Binding this target means covering an uneven, oily surface, rich in methionine and other hydrophobic side chains, while satisfying the charged groups around it. A binder needs enough greasy area to cover the first and well-placed polar groups for the second. The target is a CBM-cenC domain-containing protein from Agarivorans, and the binder is a 91-residue minibinder. All the structures and binding effects described here were computed by a prediction model; none was measured at the bench.

Target sequence: MKGFYVFFTALASCFLVACANTENSGSGSEDDQFAIPMMVTYTLNNGKGWDKVSAGLQGWGDGVADFSLANEQANIRVKKKASNPWHIQIKRPVALLEDMKYELSVEASASEPSNMVIAVQQNYGEYITYFYRTELVGTDSKLYTYEFTMPNDERKGTFSIMFGEADRGVSYSLSNIKLNSTY

Starting binder sequence: MSEELTEENRQKLIKAAEKLLHNAEIFYESSVEVKPENIAFMIRQLIKKFEKFEGLEELIEIMEEFLESDKKDQKKFIKILKKLIKKLKKL

Computed backbone of the complex, before any changes:
Amino acid sequence: MKGFYVFFTALASCFLVACANTENSGSGSEDDQFAIPMMVTYTLNNGKGWDKVSAGLQGWGDGVADFSLANEQANIRVKKKASNPWHIQIKRPVALLEDMKYELSVEASASEPSNMVIAVQQNYGEYITYFYRTELVGTDSKLYTYEFTMPNDERKGTFSIMFGEADRGVSYSLSNIKLNSTY
Amino acid sequence: MSEELTEENRQKLIKAAEKLLHNAEIFYESSVEVKPENIAFMIRQLIKKFEKFEGLEELIEIMEEFLESDKKDQKKFIKILKKLIKKLKKL
Repeated sequence: MKGFYVFFTALASCFLVACANTENSGSGSEDDQFAIPMMVTYTLNNGKGWDKVSAGLQGWGDGVADFSLANEQANIRVKKKASNPWHIQIKRPVALLEDMKYELSVEASASEPSNMVIAVQQNYGEYITYFYRTELVGTDSKLYTYEFTMPNDERKGTFSIMFGEADRGVSYSLSNIKLNSTY
Repeated sequence: MSEELTEENRQKLIKAAEKLLHNAEIFYESSVEVKPENIAFMIRQLIKKFEKFEGLEELIEIMEEFLESDKKDQKKFIKILKKLIKKLKKL
């Protein structure tokens, strides 16, 4: 019996030390003179616009968690183990713009080392994935930061954080959840 | 000091406004809120681009009137952008 697992983990070791003077738009180049940023930022917003998913309570899978999305913090406590990461998650709808570069950040800790998945995907059709990362979250709080560029306009996407790989009794504490365009 | 509006720069202004309109329509169609203060910011940036050039005073006045309005919602923002583009194309 041969088990073969190929996981493409794009470890973006991006040492982007932003020792930059922030430039206001309209200085220097001709393209910058006419560019106008369209600014939308997705945050936790005390849970407004976020769905809390326990597939075991919703009747289509397993996994159950308690959720608290308040005081600029998300707290998740796994009550019943899930079979898949997405069976326990928080998610919100997003629209993202073609060729736009996005920054995604999440500060996270867990009661014991446990996996967390961060994803940006279509919420329809083939569920095309634009961003996907699995992190082993430890007991010390850590800021996870990523960048990705959209290949097309997406009107019906989701920004998801998934906890369904955690054992029963594991808790997560998240803060500084943010998805925004960099320009 | 105002510059003469060349055909090249007029086309660049049209392209920038069309891109902004496209993005605004995506967010509106997707039910993504764009806050009034962000709408006002984007209109002020347009004014800054337009005021560099001679002959755009009517279009700047349209934008200034929008900034003074009671409600700066996404639907009105889209209407203003469409109006600006139409007028730019007629110049």

In the starting model, two binder helices covered the target's Phe34, Ile36, Met38, Met39, Val40 and Leu97. Around this oily strip, binder Lys12 paired with the target's Glu30, Glu29 with Arg155, and His22 hydrogen-bonded to Asp153. This starting binder was the first parent. Each round compared a variant with the current parent, and only a stronger predicted binder took its place.

## Round 1: Leu20Gln/Glu29Pro/Leu46Ile

Predicted annotation for Leu20Gln/Glu29Pro/Leu46Ile: strongly affinity-reducing. The parent stayed. On the binder's first helix, Leu20 had covered the target's Ile36 and Glu29 had formed a salt bridge with Arg155; on the second, Leu46 had also touched Ile36. The variant could not be placed reliably, so its new contacts are unknown. Proline carries no charge to pair with Arg155 and tends to disrupt helices, which may be part of the cost.

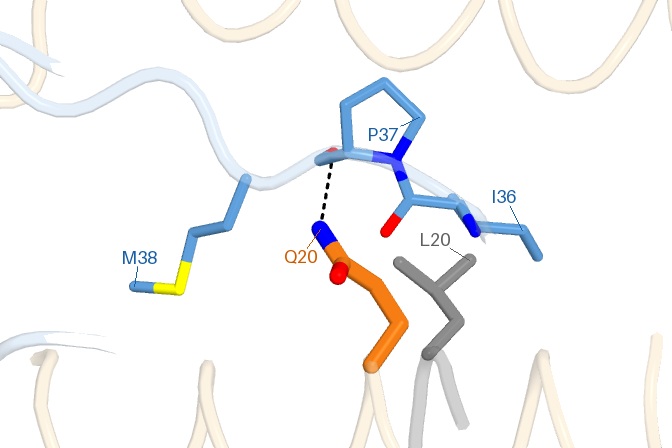
Binder replacement Leu20Gln near target Ile36, Pro37 and Met38, with the old side chain gray, the new one orange and target residues blue. Throughout, dashed lines are the polar contacts of just the one model drawn; the text counts only contacts that most of the models share.

## Round 2: Asn9Ser/Ala16Val/His22Phe

With Asn9Ser/Ala16Val/His22Phe present, the binder's hold on the target was predicted to loosen greatly, and the parent was kept. All three positions lie on the first helix. Asn9 had only grazed the target's Phe34, Ala16 had rested against that same ring, and His22 had hydrogen-bonded to Asp153. The model offered no dependable placement for the variant. Phenylalanine's side chain cannot make a hydrogen bond like histidine's to Asp153, a plausible contributor to the loss.

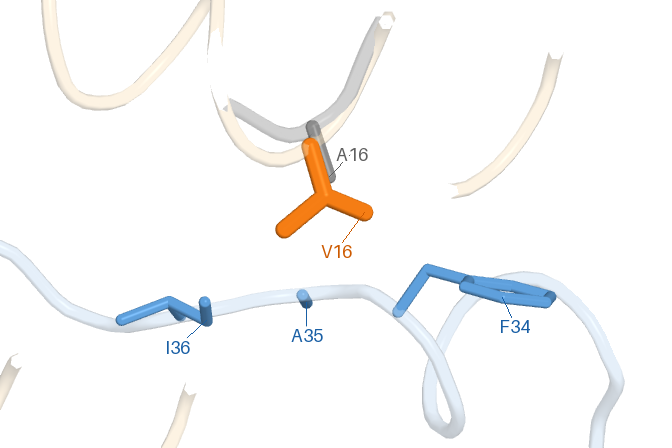
Binder replacement Ala16Val, laid onto the earlier design's pose, near target Phe34, Ala35 and Ile36.

## Round 3: Lys12Arg/Asn23Gln/Ala24Arg

The affinity conferred by Lys12Arg/Asn23Gln/Ala24Arg was predicted to trail the parent's by a wide margin, so none was carried forward. On the first helix, Lys12 had lain along the target's Phe34 and paired with Glu30, Asn23 had covered Met38 and Leu97, and Ala24 had lightly touched Met38. The variant's own contacts could not be read with confidence. Arginine at 24 put a large, charged group where a tiny one had been, perhaps a poor match for oily Met38.

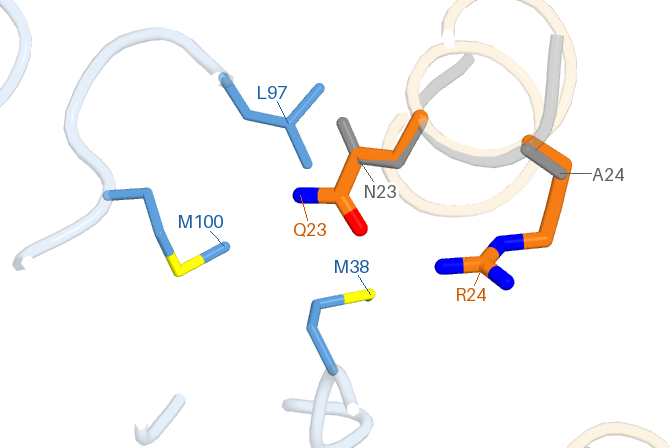
Binder replacements Asn23Gln and Ala24Arg near target Met38, Leu97 and Met100.

## Round 4: His22Tyr/Asn23Lys/Ile39Phe

Predicted annotation for His22Tyr/Asn23Lys/Ile39Phe: affinity-reducing. The parent remained in place. Tyr22 kept the hydrogen bond to the target's Asp153, and Lys23 still covered Met38 and Leu97, as Asn23 had. Position 39, on the second helix, had no steady target contact before or after. The listed contacts therefore do not explain the decline.

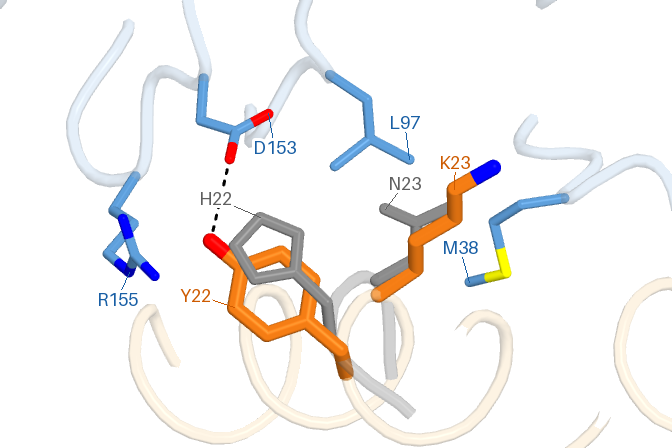
Binder replacements Asn23Lys and His22Tyr near target Met38, Leu97, Asp153 and Arg155.

## Round 5: Ala16Met/Asn23Val/Ala24Tyr

With Ala16Met/Asn23Val/Ala24Tyr present, the binder's grip was predicted to loosen severely, and the parent was retained. Ala16 had rested against the target's Phe34, Asn23 against Met38 and Leu97, while Ala24 had just brushed Met38. No trustworthy arrangement of the new side chains emerged. Two small alanines had become much larger residues, so crowding along the first helix is a reasonable suspicion.

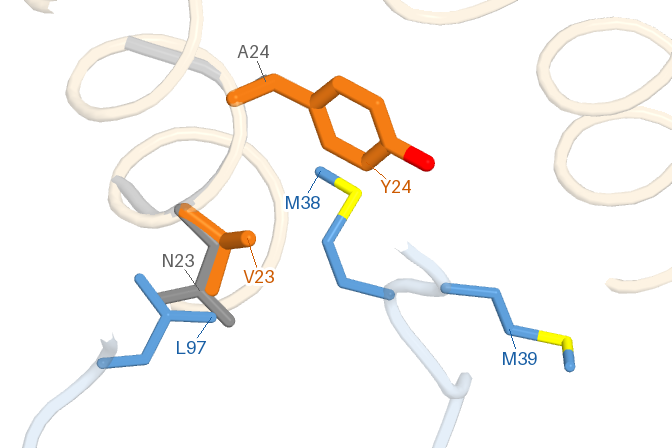
Binder replacements Asn23Val and Ala24Tyr, laid onto the earlier design's pose, near target Met38, Met39 and Leu97.

## Round 6: Phe27Leu

The affinity conferred by Phe27Leu was predicted to exceed that of the parent, and Leu27 was carried forward. Phe27, on the first helix, had covered the target's Met38, Val40, Ala95 and Leu97. Leu27 kept all of these except Ala95. As the only replacement, it accounts for the predicted gain. The smaller, nonaromatic side chain may simply fit this oily patch better.

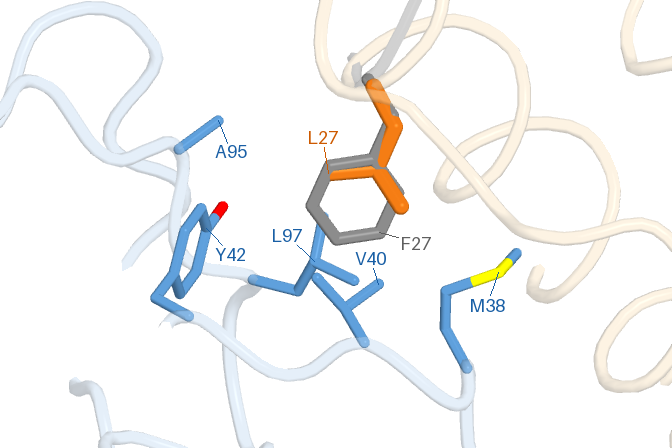
Binder replacement Phe27Leu near target Met38, Val40, Tyr42, Ala95 and Leu97.

## Round 7: Asn23Arg/Val32Pro/Asn38Gln

Predicted annotation for Asn23Arg/Val32Pro/Asn38Gln: affinity-reducing. The Leu27 parent stayed. Arg23 kept Met38 and Leu97, reached the target's Met100 and hydrogen-bonded to the backbone of Glu98. In the loop between the helices, Pro32 still touched Tyr42, as Val32 had. On the second helix, Gln38 kept contact with Met39 but lost Asn38's hydrogen bond to its backbone. Elsewhere, Ser30 gained a hydrogen bond to Arg155's backbone and Gln45 reached Pro37, while Met42 let go of Ile36. This mixture of gains and losses does not settle the cause.

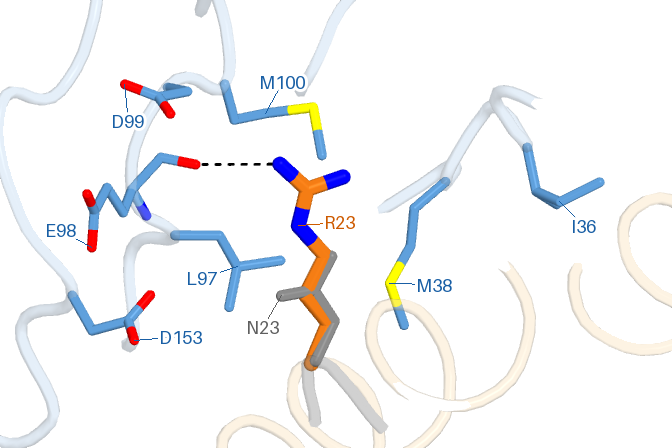
Binder replacement Asn23Arg near target Ile36, Met38, Leu97, Glu98, Asp99, Met100 and Asp153.

## Round 8: Ala24Tyr/Val32Ala/Asn38Met

With Ala24Tyr/Val32Ala/Asn38Met present, the predicted hold on the target weakened drastically, leaving the parent unchanged. Ala24 had skimmed the target's Met38, Val32 had covered Tyr42, and Asn38 had both touched Met39 and hydrogen-bonded to its backbone. What replaced those contacts is unclear, because the modelled placement was unreliable. Tyrosine's bulk at 24, also present in round 5, is one possible culprit.

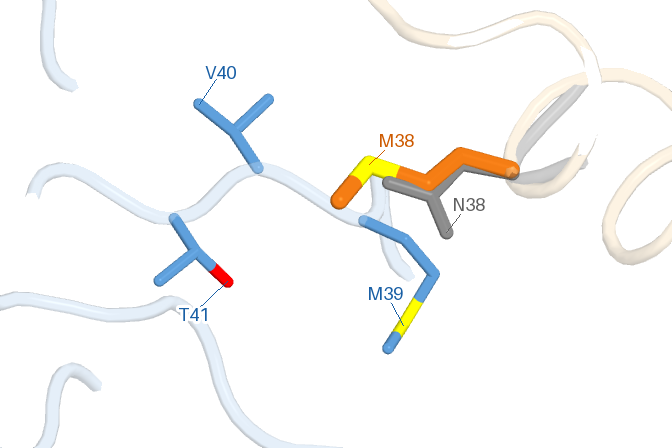
Binder replacement Asn38Met, laid onto the earlier design's pose, near target Met39, Val40 and Thr41.

## Round 9: Asn23Ile/Ser30Tyr/Lys49Trp

The affinity conferred by Asn23Ile/Ser30Tyr/Lys49Trp was predicted to fall far short of the parent's, and all three were dropped. Asn23 had covered the target's Met38 and Leu97, and Ser30, near the end of the first helix, had lightly met Ala95 and Arg155. Lys49, on the second helix, had spanned Gln33, Phe34 and Ile36 while hydrogen-bonding to Gln33's backbone. The variant's contacts could not be resolved. Tryptophan's broad rings may not have suited a place held by lysine's slim chain.

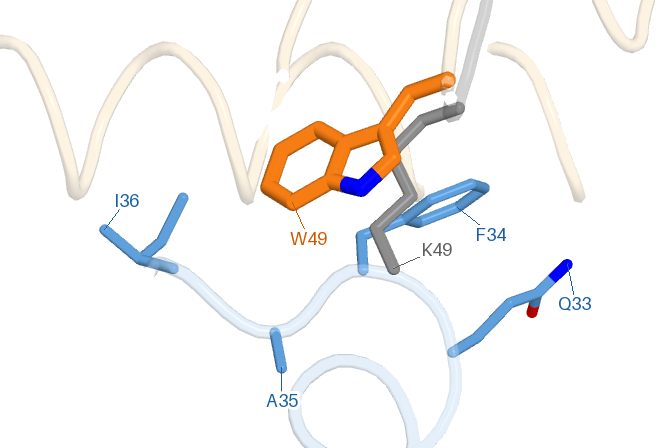
Binder replacement Lys49Trp near target Gln33, Phe34, Ala35 and Ile36.

## Round 10: Asn9His/Lys12Glu/Val34Pro

Predicted annotation for Asn9His/Lys12Glu/Val34Pro: affinity-reducing. The parent was kept. His9 lost Asn9's faint contact with the target's Phe34. Glu12 still touched Phe34 but no longer Glu30, and Pro34, in the loop, made only light contacts, as Val34 had. Leu20 gained Met38; Met42 exchanged Ile36 for Met39; Asn38 lost its hydrogen bond to Met39's backbone. Glutamate at 12 brought negative charge near the target's negative Glu30, a likely source of repulsion.

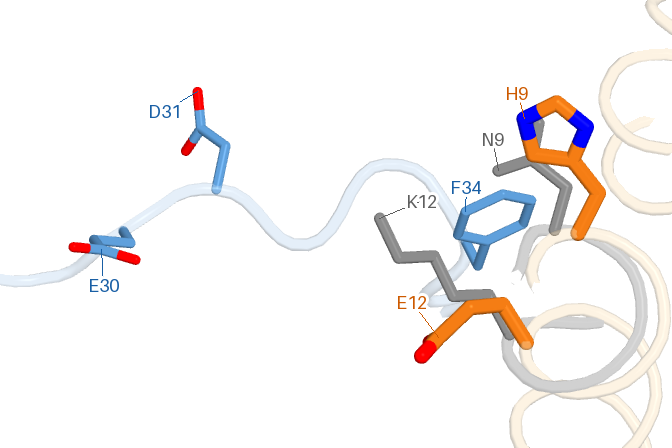
Binder replacements Lys12Glu and Asn9His near target Glu30, Asp31 and Phe34.

## Round 11: Gln45Met

With Gln45Met present, the binder's hold was predicted to stay about the same, so the parent kept Gln45. On the second helix, Gln45 had covered the target's Ile36; Met45 covered both Ile36 and Pro37. Met42 also gained Met39, while Lys12 gave up Glu30. The added oily contact may have been offset by that loss.

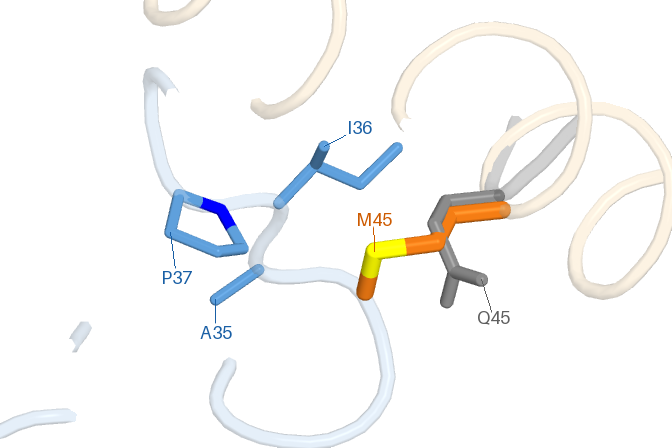
Binder replacement Gln45Met near target Ala35, Ile36 and Pro37.

## Round 12: Leu27Phe/Asn38His/Ile39Phe

The affinity conferred by Leu27Phe/Asn38His/Ile39Phe was predicted to trail the parent's by a large margin, and the parent stood. Leu27 had covered the target's Met38, Val40 and Leu97; Asn38 had touched Met39 and hydrogen-bonded to its backbone; Ile39 had made no steady contact. The variant had no dependable modelled placement. Restoring the larger aromatic ring at 27 may have hurt, in keeping with round 6, though two other replacements came with it.

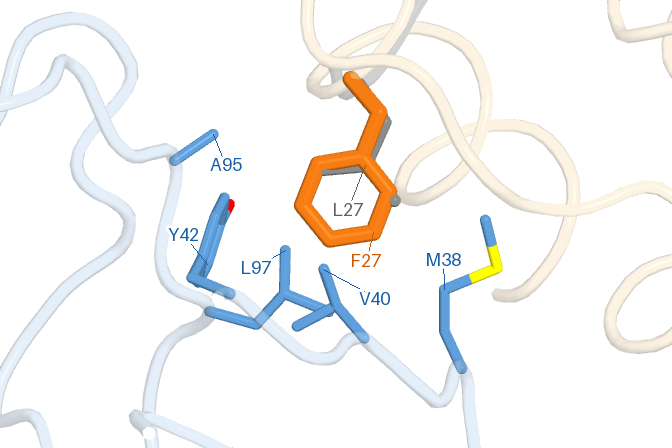
Binder replacement Leu27Phe near target Met38, Val40, Tyr42, Ala95 and Leu97.

## Round 13: Ser30Ala/Phe41Lys/Leu46Phe

Predicted annotation for Ser30Ala/Phe41Lys/Leu46Phe: affinity-enhancing. All three joined Leu27 in the new parent. Ala30 kept Ser30's light touch on the target's Ala95 and Arg155. On the second helix, Lys41 stayed against Met39 and Phe46 against Ile36, as their predecessors had. Leu20 gained Met38 and Met42 gained Met39, while Lys12 lost Glu30 and Asn38 its hydrogen bond to Met39's backbone. Phe46's larger oily surface may have helped, but the shares cannot be separated.

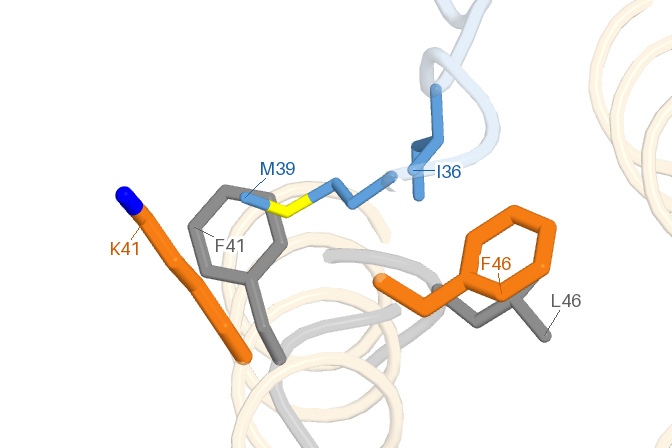
Binder replacements Phe41Lys and Leu46Phe near target Ile36 and Met39.

## Round 14: Val32Pro/Asn38Gln/Phe46Leu

With Val32Pro/Asn38Gln/Phe46Leu present, the binder's hold was predicted to loosen greatly, so the parent was unchanged. Pro32 kept the target's Tyr42 and added Val40; Gln38 met Met39 more weakly than Asn38 had; Leu46 still covered Ile36. Ala30 gained firmer contact with Ala95 and Phe77 reached Met38, but Asn9 lost Phe34. Leucine's smaller oily surface at 46 may have contributed.

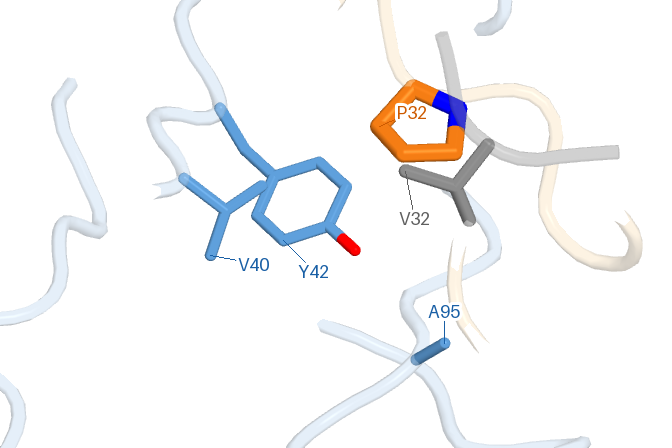
Binder replacement Val32Pro near target Val40, Tyr42 and Ala95.

## Round 15: Lys12Ala

The affinity conferred by Lys12Ala was predicted to roughly equal that of the parent, which kept Lys12. Both side chains rested against the target's Phe34. Lysine's charge was probably not contributing much here, since this parent had already lost its contact with Glu30.

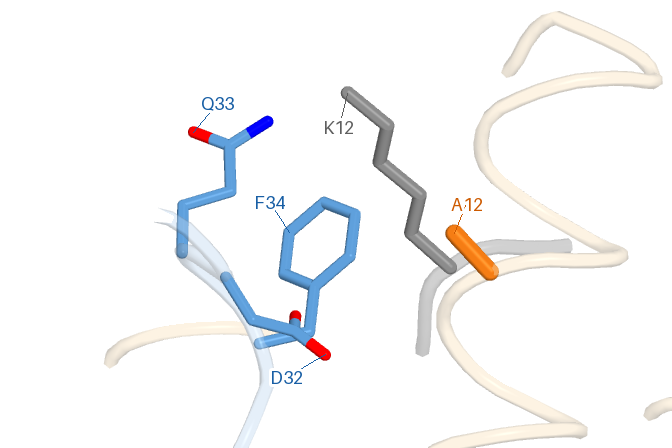
Binder replacement Lys12Ala near target Asp32, Gln33 and Phe34.

## Round 16: Leu13Met/Asn23Arg/Gln45Met

Predicted annotation for Leu13Met/Asn23Arg/Gln45Met: affinity-enhancing. All three were carried forward. Met13, on the first helix, covered the target's Phe34 as Leu13 had. Arg23 kept Met38 and Leu97, added Met100, hydrogen-bonded to Glu98's backbone and formed a salt bridge with Glu30. Met45 added Pro37 to Ile36, and Asn9 gained a hydrogen bond to Gln33. Arginine's positive charge opposite Glu30 is a plausible aid, though the replacements were not tested separately.

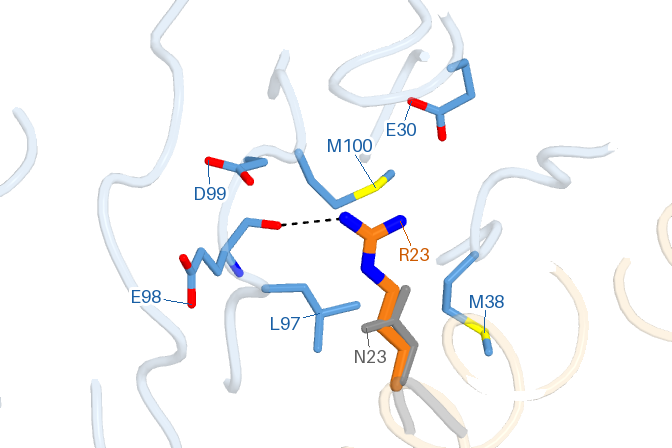
Binder replacement Asn23Arg near target Glu30, Met38, Leu97, Glu98, Asp99 and Met100.

## The final design

The round 16 variant was the overall best, with a large predicted gain in affinity over the starting binder. It combined Leu13Met, Asn23Arg, Phe27Leu, Ser30Ala, Phe41Lys, Gln45Met and Leu46Phe.

Final binder sequence: MSEELTEENRQKMIKAAEKLLHRAEILYEASVEVKPENIAKMIRMFIKKFEKFEGLEELIEIMEEFLESDKKDQKKFIKILKKLIKKLKKL

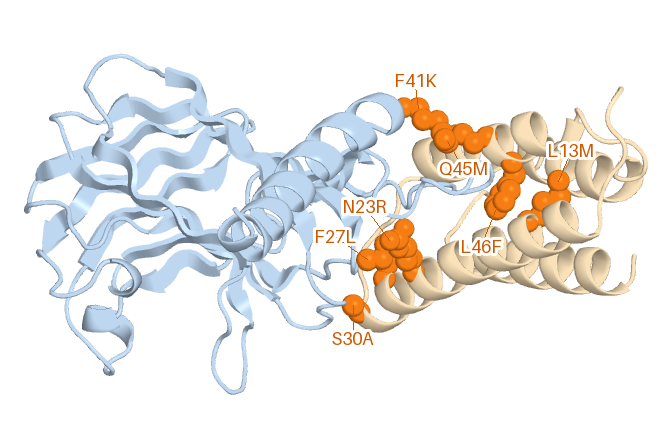
The whole final complex, with the target pale blue, the binder pale orange and the side chains that differ from the start shown as orange spheres.

## What this target wants from a binder

The predictions favor an oily core spread over both helices. Leucine at 27 has the clearest support, having been tested alone. Residues 13, 16 and 53 cover the target's Phe34, while 20, 42, 45 and 46 cover Ile36 and its neighbors. Methionine at 13 and 45 and phenylalanine at 46 appear in the best design, but methionine at 45 was neutral alone, and the other two were tested only in company.

Around that core, the predictions favor polar groups with a definite partner: His22 for Asp153, Lys49 for Gln33's backbone, and Arg23 for Glu30 and Glu98's backbone. Arg23 also appeared in a losing combination, so its benefit may depend on its companions. Position 12 tolerated alanine once its link to Glu30 was gone; glutamate there is best avoided.

The predictions also advise caution with bulk at 16 and 24, proline at 32, and changes to Asn38. Each appeared only in losing combinations, so these are warnings rather than proven faults. Finally, keeping a contact is not enough: several variants held theirs and were still predicted to bind less well.